The target is a DNA-directed RNA polymerase subunit alpha C-terminal domain-containing protein from Paraburkholderia.

Target sequence: MSAATIRPAQDIDVLCLPKQMTRRLRAHGITTVAELCAKRPADILAVTWFGPDTVREIREVLQTYGLDLRDIDTEAA

Starting nanobody, numbered sequentially: QVQLVESGGGLVQPRGSLRLSCAASGFTFDSSIMSWYRQAPGKEREMVSTIASLGLIINYSDSVKGRFTISRDNAKNTVYLHMNSLKPEDTAVYYCNAANYKINPWGQGTQVTVSS

Predicted structure:
């Protein structure tokens, strides 16, 4: 995991998540960084074996690249 | 005030072991990604390992994978680096770093020297 720029079309492997997390995201139809960032936290909770702790840490990783999951509260405003 | 204090560095023989500690204060440790970096003389600072706030996502550089283990104790606001099978190439100042949405502080570093 480096300070390198991440582009939306890149595969989620560039996030350096544990292999099992990446596999489960792919099985849920999420294969690119753009696809992941388009999901809300609740959408990620639907991924098999993902709980609130996993969602929290995925958000933390995304935030190191200036990214995040889609925030439903921001859209509602 | 925000503070990171590294300890546990020293002189060690090749194939030896050390445990580094980094005690944190003044910020929300249990919502921060903690990292160890190192810088050898004449080289750029490089990532060694990172650990997310709950320890579910952990990364290592290729140069230390299998030899170093990062861990954290959120009750003590402390992150550790267990270094095994040390090599002269591991000689560096080791820095603790924290990152969250607000801050990115660094410690002052602790020297690790592996004799050649």
């Amino acid at each position: 995991m480096s300070a390198a720029t991440i582009r939306p079309a890149q595969d989620i492997d560039v996030l350096c998540l544990p292999k099992q997390m990446t596999r489960r995201l792919r099985a849920h139809g999420i294969t690119t960084v753009a696809e992941l960032c388009a999901k809300r936290p609740a959408d990620i909770l639907a991924v098999t074996w993902f709980g609130p702790d996993t969602v929290r840490e995925i958000r933390e990783v995304l935030q190191t690249y200036g990214l995040d999951l889609r925030d439903i509260d921001t859209e509602a405003a | 005030q925000v503070q990171l204090v590294e300890s546990g560095g020293g002189l060690v023989q090749p194939r030896g072991s050390l445990r580094l500690s980094c005690a944190a204060s003044g910020f929300t440790f249990d919502s921060s990604i903690m990292s160890w970096y190192r810088q050898a003389p004449g080289k750029e600072r490089e990532m060694v390992s990172t650990i997310a706030s709950l320890g579910l996502i952990i990364n290592y550089s290729d140069s230390v994978k299998g030899r170093f283990t990062i861990s954290r104790d959120n009750a003590k606001n402390t992150v550790y680096l267990h270094m095994n099978s040390l090599k002269p190439e591991d000689t560096a100042v080791y820095y603790c770093n924290a990152a969250n949405y607000k801050i990115n502080p660094w410690g002052q570093g602790t020297q690790v020297t592996v004799s050649s």

All structures and outcomes here are computed predictions, not laboratory measurements.

## Variant 1: N59D

In the N59D variant, predicted binding is much weaker than in the template (the best design so far, here the starting one). N59, in the binder's CDR2, rests against C16 in a target loop. Aspartate leaves no reliable pose, perhaps because its charge is costly to bury there.

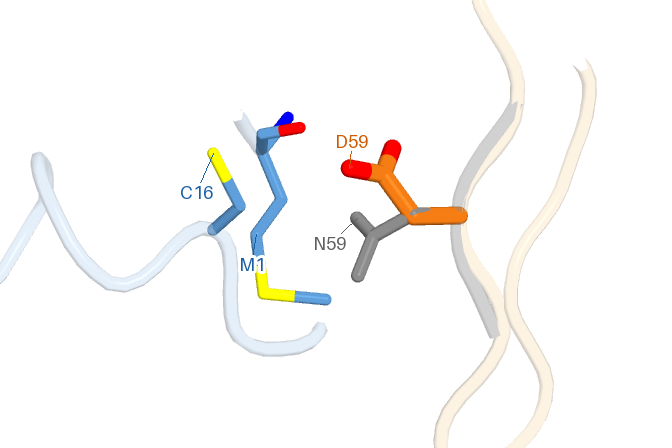
N59D overlaid on the template's pose near target M1 and C16, with the old side chain gray, the new one orange and target residues blue. Throughout, dashed lines are the polar contacts of just the one model drawn; the text counts only contacts that most of the models share.

## Variant 2: T50V

If T50V is introduced, binding is expected to weaken. CDR2 residue T50 touches target M1. Valine is similar in size, yet its placement is uncertain, so the lost hydroxyl may matter in a way the contacts do not show.

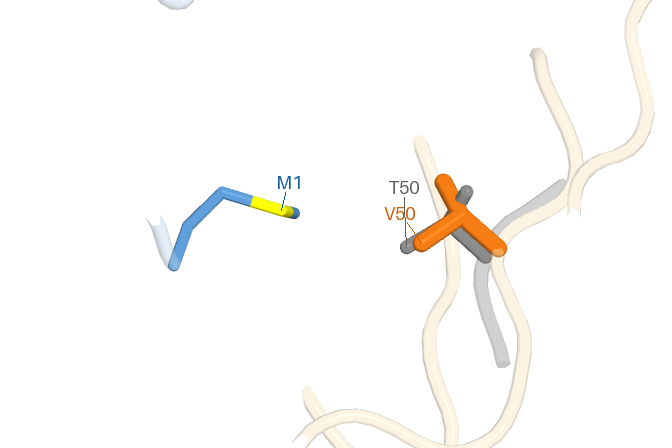
T50V beside target M1.

## Variant 3: N59L

Versus the template, N59L is predicted to be the weaker binder. Leucine could in principle preserve the packing on target C16, but no dependable pose emerges. Together with N59D, this suggests a preference for a neutral, polar amide.

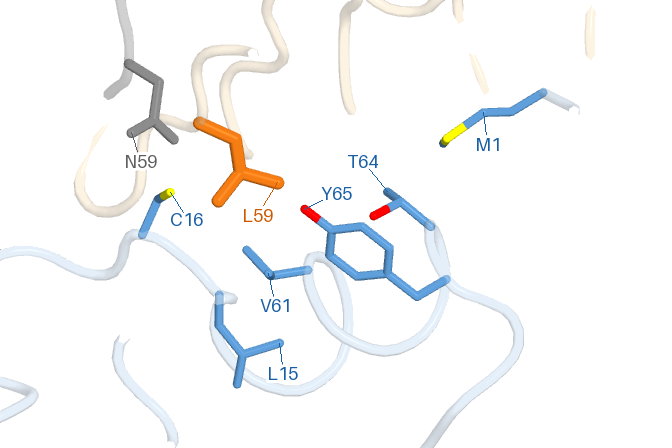
N59L with target M1, L15, C16, V61, T64 and Y65.

## Variant 4: L54W

L54W likely makes the binder looser in the model. CDR2 residue L54 lies against the target's helical D53, R56 and E57, and its backbone hydrogen-bonds to E57. Tryptophan gives no settled arrangement, possibly because its double ring is too bulky.

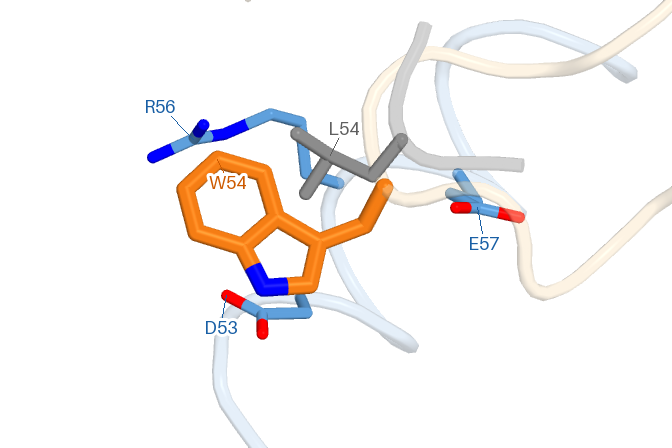
L54W beside target D53, R56 and E57.

## Variant 5: A52N

After A52N, the predicted interface is far less stable. The methyl group of A52, in CDR2, sits against target E57. Asparagine might fit poorly between the loop and the helix, but without a trustworthy pose the cause is unclear.

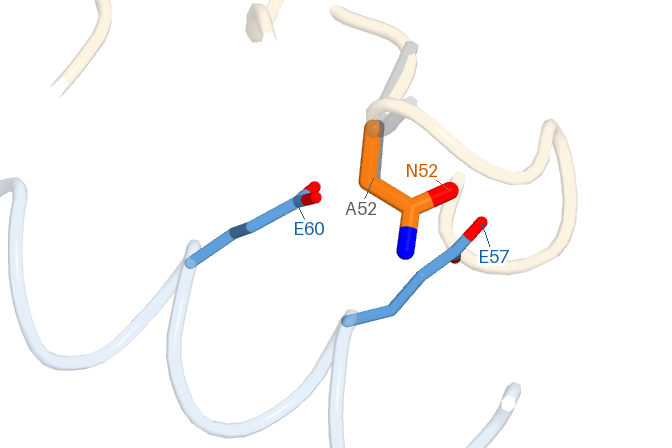
A52N overlaid on the template's pose near target E57 and E60.

## Variant 6: S31Y and I57F

In the variant with S31Y and I57F, modelled binding is much weaker. CDR1 residue S31 only grazes target R56 and E60. CDR2 residue I57 nestles among target L17, P18, M21, E57, I58 and V61, with a backbone hydrogen bond to E57. The variant cannot be placed confidently. Crowding of this largely hydrophobic pocket is plausible, but the two swaps cannot be separated.

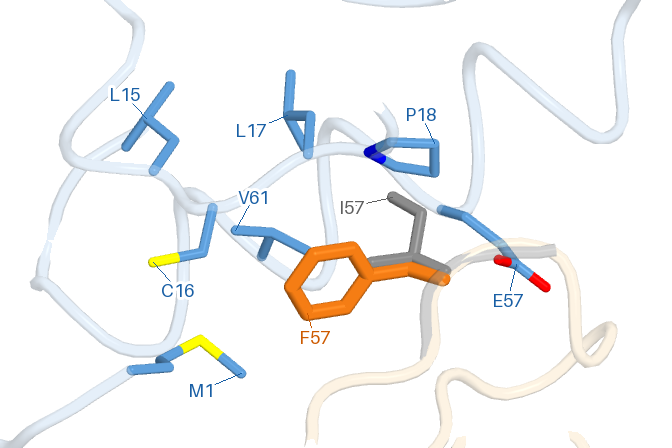
I57F overlaid on the template's pose among target M1, L15, C16, L17, P18, E57 and V61.

## Variant 7: L54N

With L54N, binding is expected to weaken sharply, and no clear pose remains. The binder's leucine covers the nonpolar stretches of target D53, R56 and E57. A smaller, polar amide probably does this poorly, even though all three neighbors are charged.

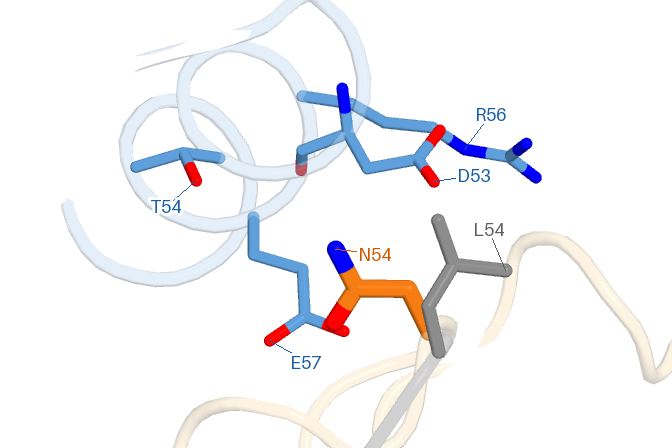
L54N overlaid on the template's pose near target D53, T54, R56 and E57.

## Variant 8: A99Y

Versus the template, A99Y is predicted to be the stronger binder. A99, in CDR3, makes no lasting contact. Tyrosine reaches the target's helical Q63 and T64, packs against both and hydrogen-bonds to the Q63 backbone. Its long, hydroxyl-tipped side chain apparently extends the interface, and this variant becomes the template.

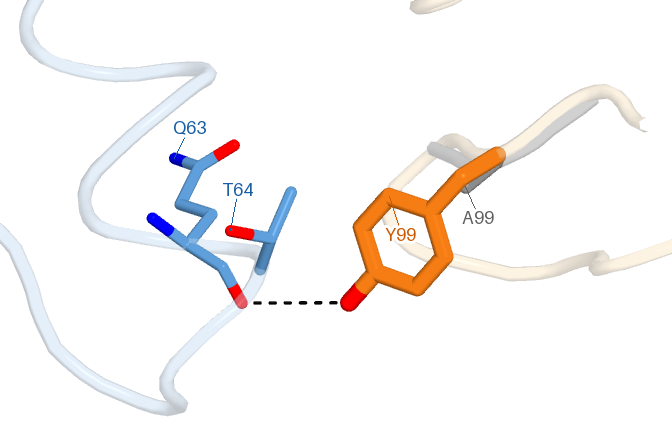
A99Y beside target Q63 and T64.

## Variant 9: L54T and Y99R

L54T and Y99R together make the binder much looser in the model, with no reliable pose. Threonine offers less surface than leucine to target D53 and E57, while arginine replaces the ring that lies on target Q63 and T64. Either change, or both, could be responsible.

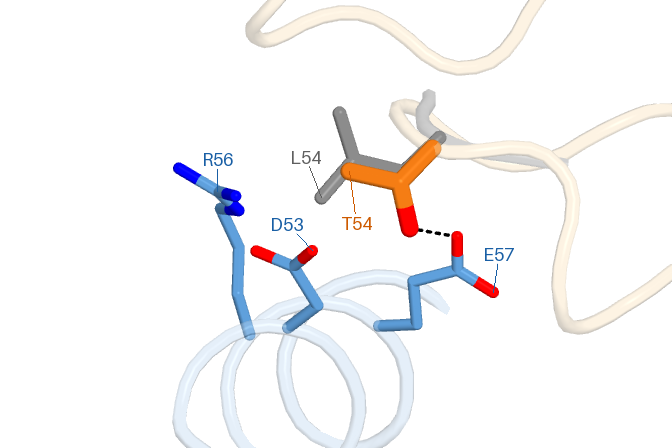
L54T beside target D53, R56 and E57.

## Variant 10: A52H

After A52H, the predicted interface is about as stable as before. Histidine retains alanine's contact with target E57, adds packing on E60 and V61, and hydrogen-bonds to E60. However, binder I57 loses target L17 and I58, and binder Y99 loses its hydrogen bond to Q63. Gains and losses seem to cancel, and the template is unchanged. Since histidine fits, size alone cannot explain A52N.

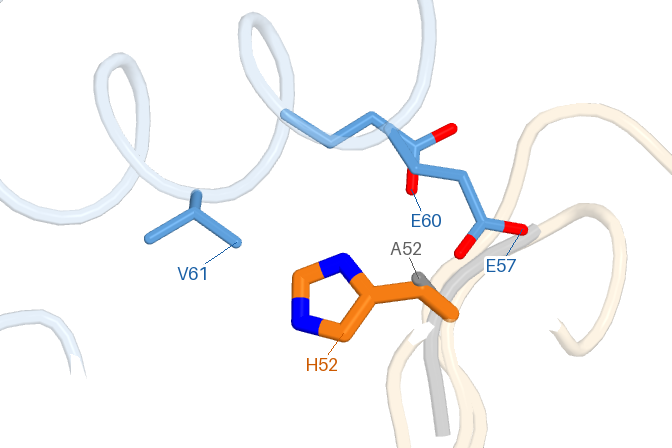
A52H beside target E57, E60 and V61.

## Variant 11: L54F

In the L54F variant, predicted binding is much stronger. Phenylalanine keeps the packing on target D53 and E57 and the backbone hydrogen bond to E57. It also reaches target R56, which leucine touches in the starting design but not in the current template. A flat, nonpolar ring may cover these side chains better than leucine or asparagine, without tryptophan's bulk. This variant becomes the template.

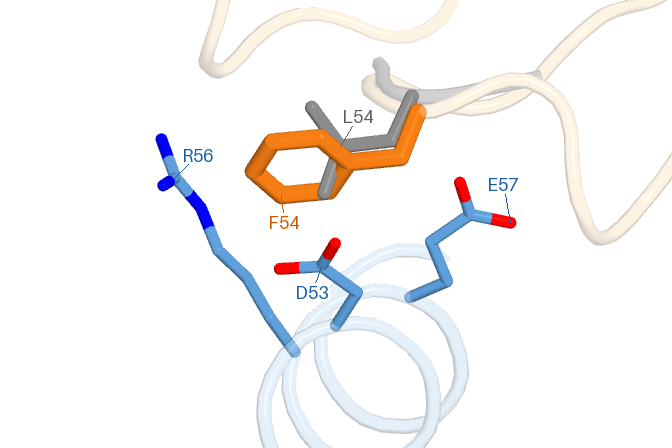
L54F beside target D53, R56 and E57.

## Variant 12: I57H

If I57H is introduced, binding is expected to weaken greatly. The swap puts a polar ring where isoleucine meets target L17, P18, M21, I58 and V61, and the pose becomes uncertain. Both shape and polarity probably suit this pocket badly.

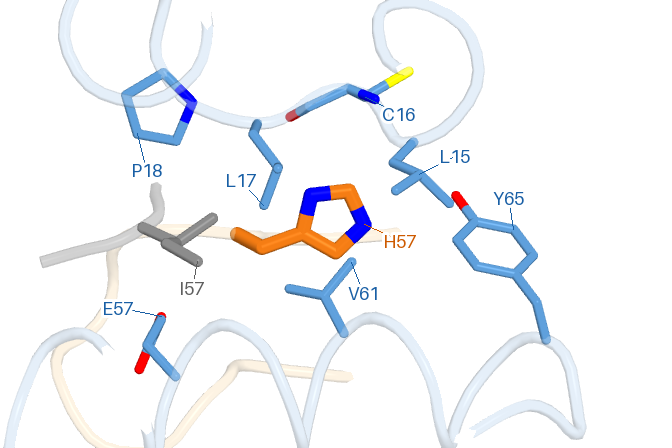
I57H among target L15, C16, L17, P18, E57, V61 and Y65.

## Variant 13: S32T and Y101L

Versus the template, the variant with S32T and Y101L is predicted to be the stronger binder. In CDR1, T32 only brushes target E60, as serine does. In CDR3, L101 packs against target Q63, whereas tyrosine has no persistent partner. That new contact could explain the gain, but neither swap is tested alone. Both enter the template.

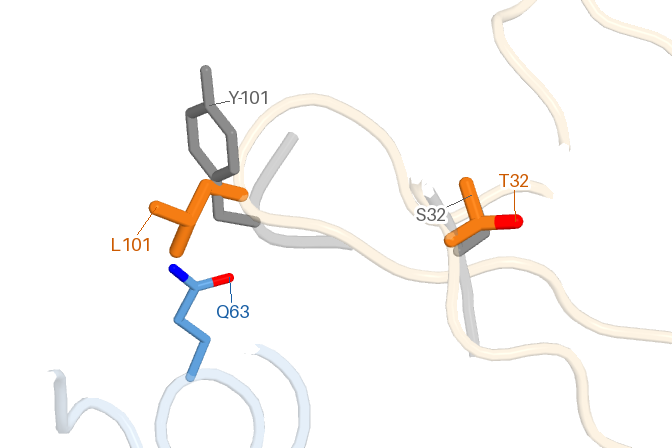
S32T and Y101L, with target Q63.

## Variant 14: A52H

A52H, on the updated template, makes the modelled binder neither tighter nor looser. Histidine again adds packing on target E60 and V61 and a hydrogen bond to E60, while binder I57 again loses target L17 and I58. The repeat suggests that filling this space costs some of the pocket fit. Alanine stays.

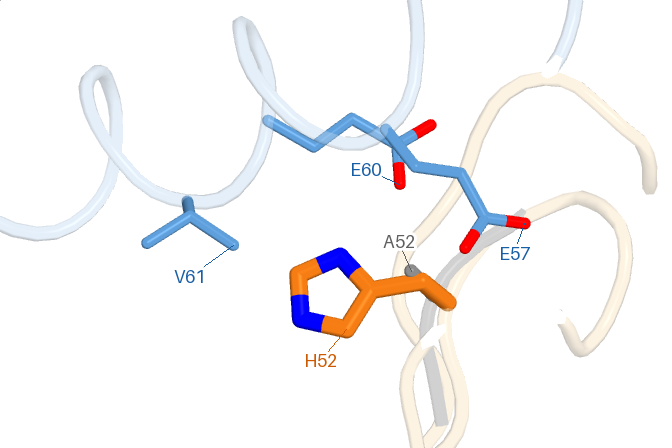
A52H with target E57, E60 and V61.

## Variant 15: S31K

After S31K, the predicted interface is roughly as stable as before. Serine makes only glancing contact with target E60, and lysine ends up near the like-charged target R56. A flexible side chain at the rim can probably accommodate that repulsion. The swap is not kept.

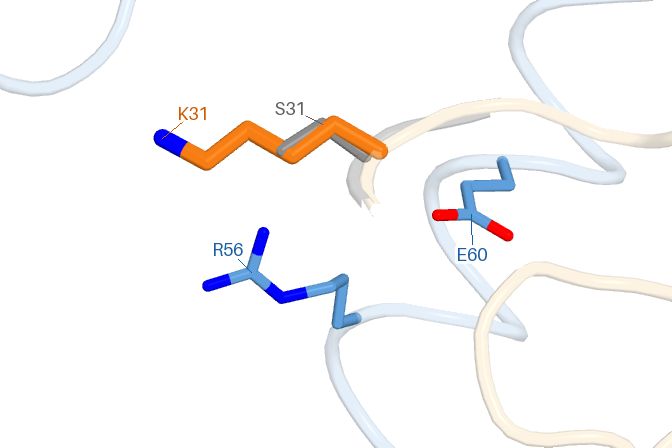
S31K beside target R56 and E60.

## Variant 16: I57L

In the I57L variant, predicted binding is much weaker. Leucine touches the same target residues as isoleucine and keeps the backbone hydrogen bond to E57. Elsewhere, binder I33 gains target T64, binder L56 loses target T54, and binder N59 loses the hydrogen bond it makes to the target C16 backbone in this template. Moving the side-chain branch may shift CDR2, although these changes only partly explain so large a drop.

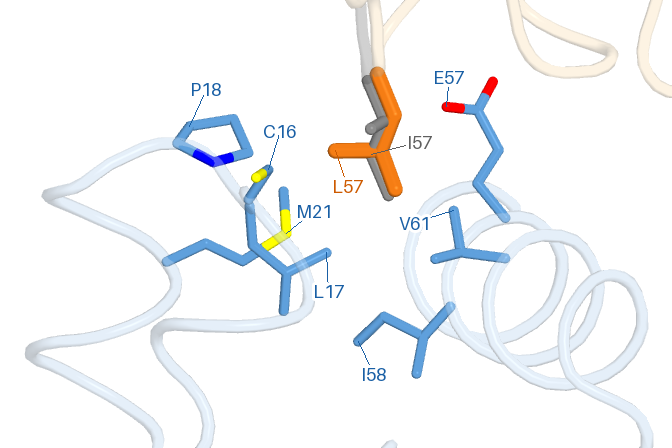
I57L among target C16, L17, P18, M21, E57, I58 and V61.

## Variant 17: K102R

With K102R, binding is expected to stay about the same. Neither side chain at this CDR3 position engages the target consistently, and the charge is conserved. The template keeps lysine.

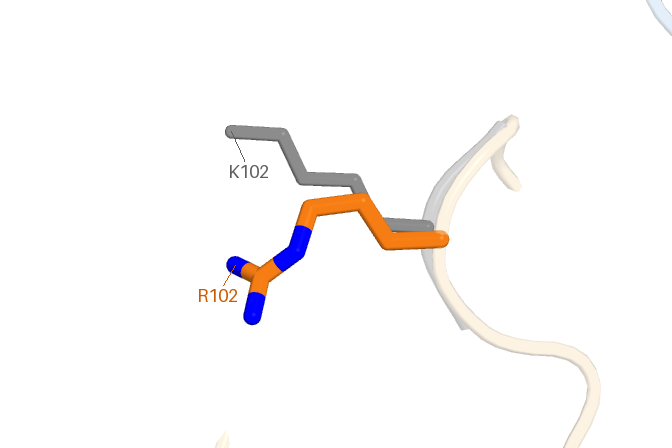
K102R, with no target residue close enough to draw.

## Variant 18: I33L and S53K

Versus the template, the variant with I33L and S53K is predicted to be a far weaker binder. CDR1 residue I33 packs on target E60, which CDR2 residue S53 holds through backbone and side-chain hydrogen bonds. The variant has no convincing pose. Lysine complements the charge of E60 but may be too long to reproduce serine's geometry, and I33L could also contribute.

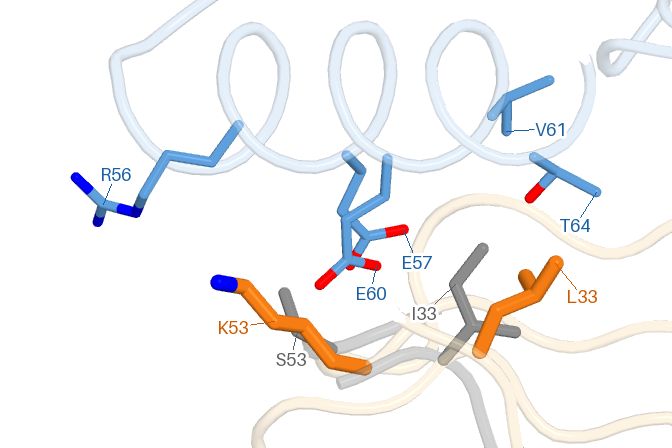
S53K and I33L with target R56, E57, E60, V61 and T64.

## Final design and target preferences

The best design carries S32T, L54F, A99Y and Y101L. It has a confidently modelled interface and is predicted to bind much more strongly than the starting nanobody.

Final sequence: QVQLVESGGGLVQPRGSLRLSCAASGFTFDSTIMSWYRQAPGKEREMVSTIASFGLIINYSDSVKGRFTISRDNAKNTVYLHMNSLKPEDTAVYYCNAYNLKINPWGQGTQVTVSS

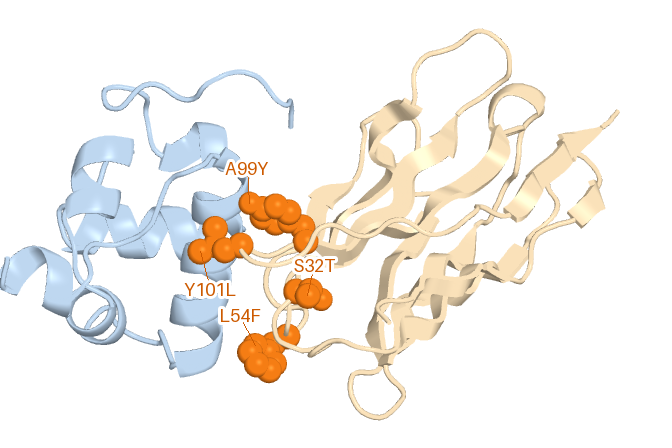
The final complex, with the target pale blue, the binder pale orange and side chains that differ from the start as orange spheres.

The predictions favor a binder whose CDR2 backbone, from position 54 to 57, hydrogen-bonds to target E57, with S53 holding target E60. Binder position 57 does best as isoleucine in the pocket around target L17, P18, M21, I58 and V61, where even leucine is disfavored. Binder position 54 prefers phenylalanine, a single nonpolar ring across target D53, R56 and E57, and position 59 prefers asparagine's neutral amide beside target C16. In CDR3, tyrosine at 99 extends the interface to target Q63 and T64, and leucine at 101 may add to it.

The predictions argue against tryptophan or asparagine at binder position 54, histidine at 57, aspartate or leucine at 59, valine at 50 and asparagine at 52. Histidine at 52 adds contacts but gives up others, and the swaps tried singly at the peripheral positions 31 and 102 bring no predicted gain.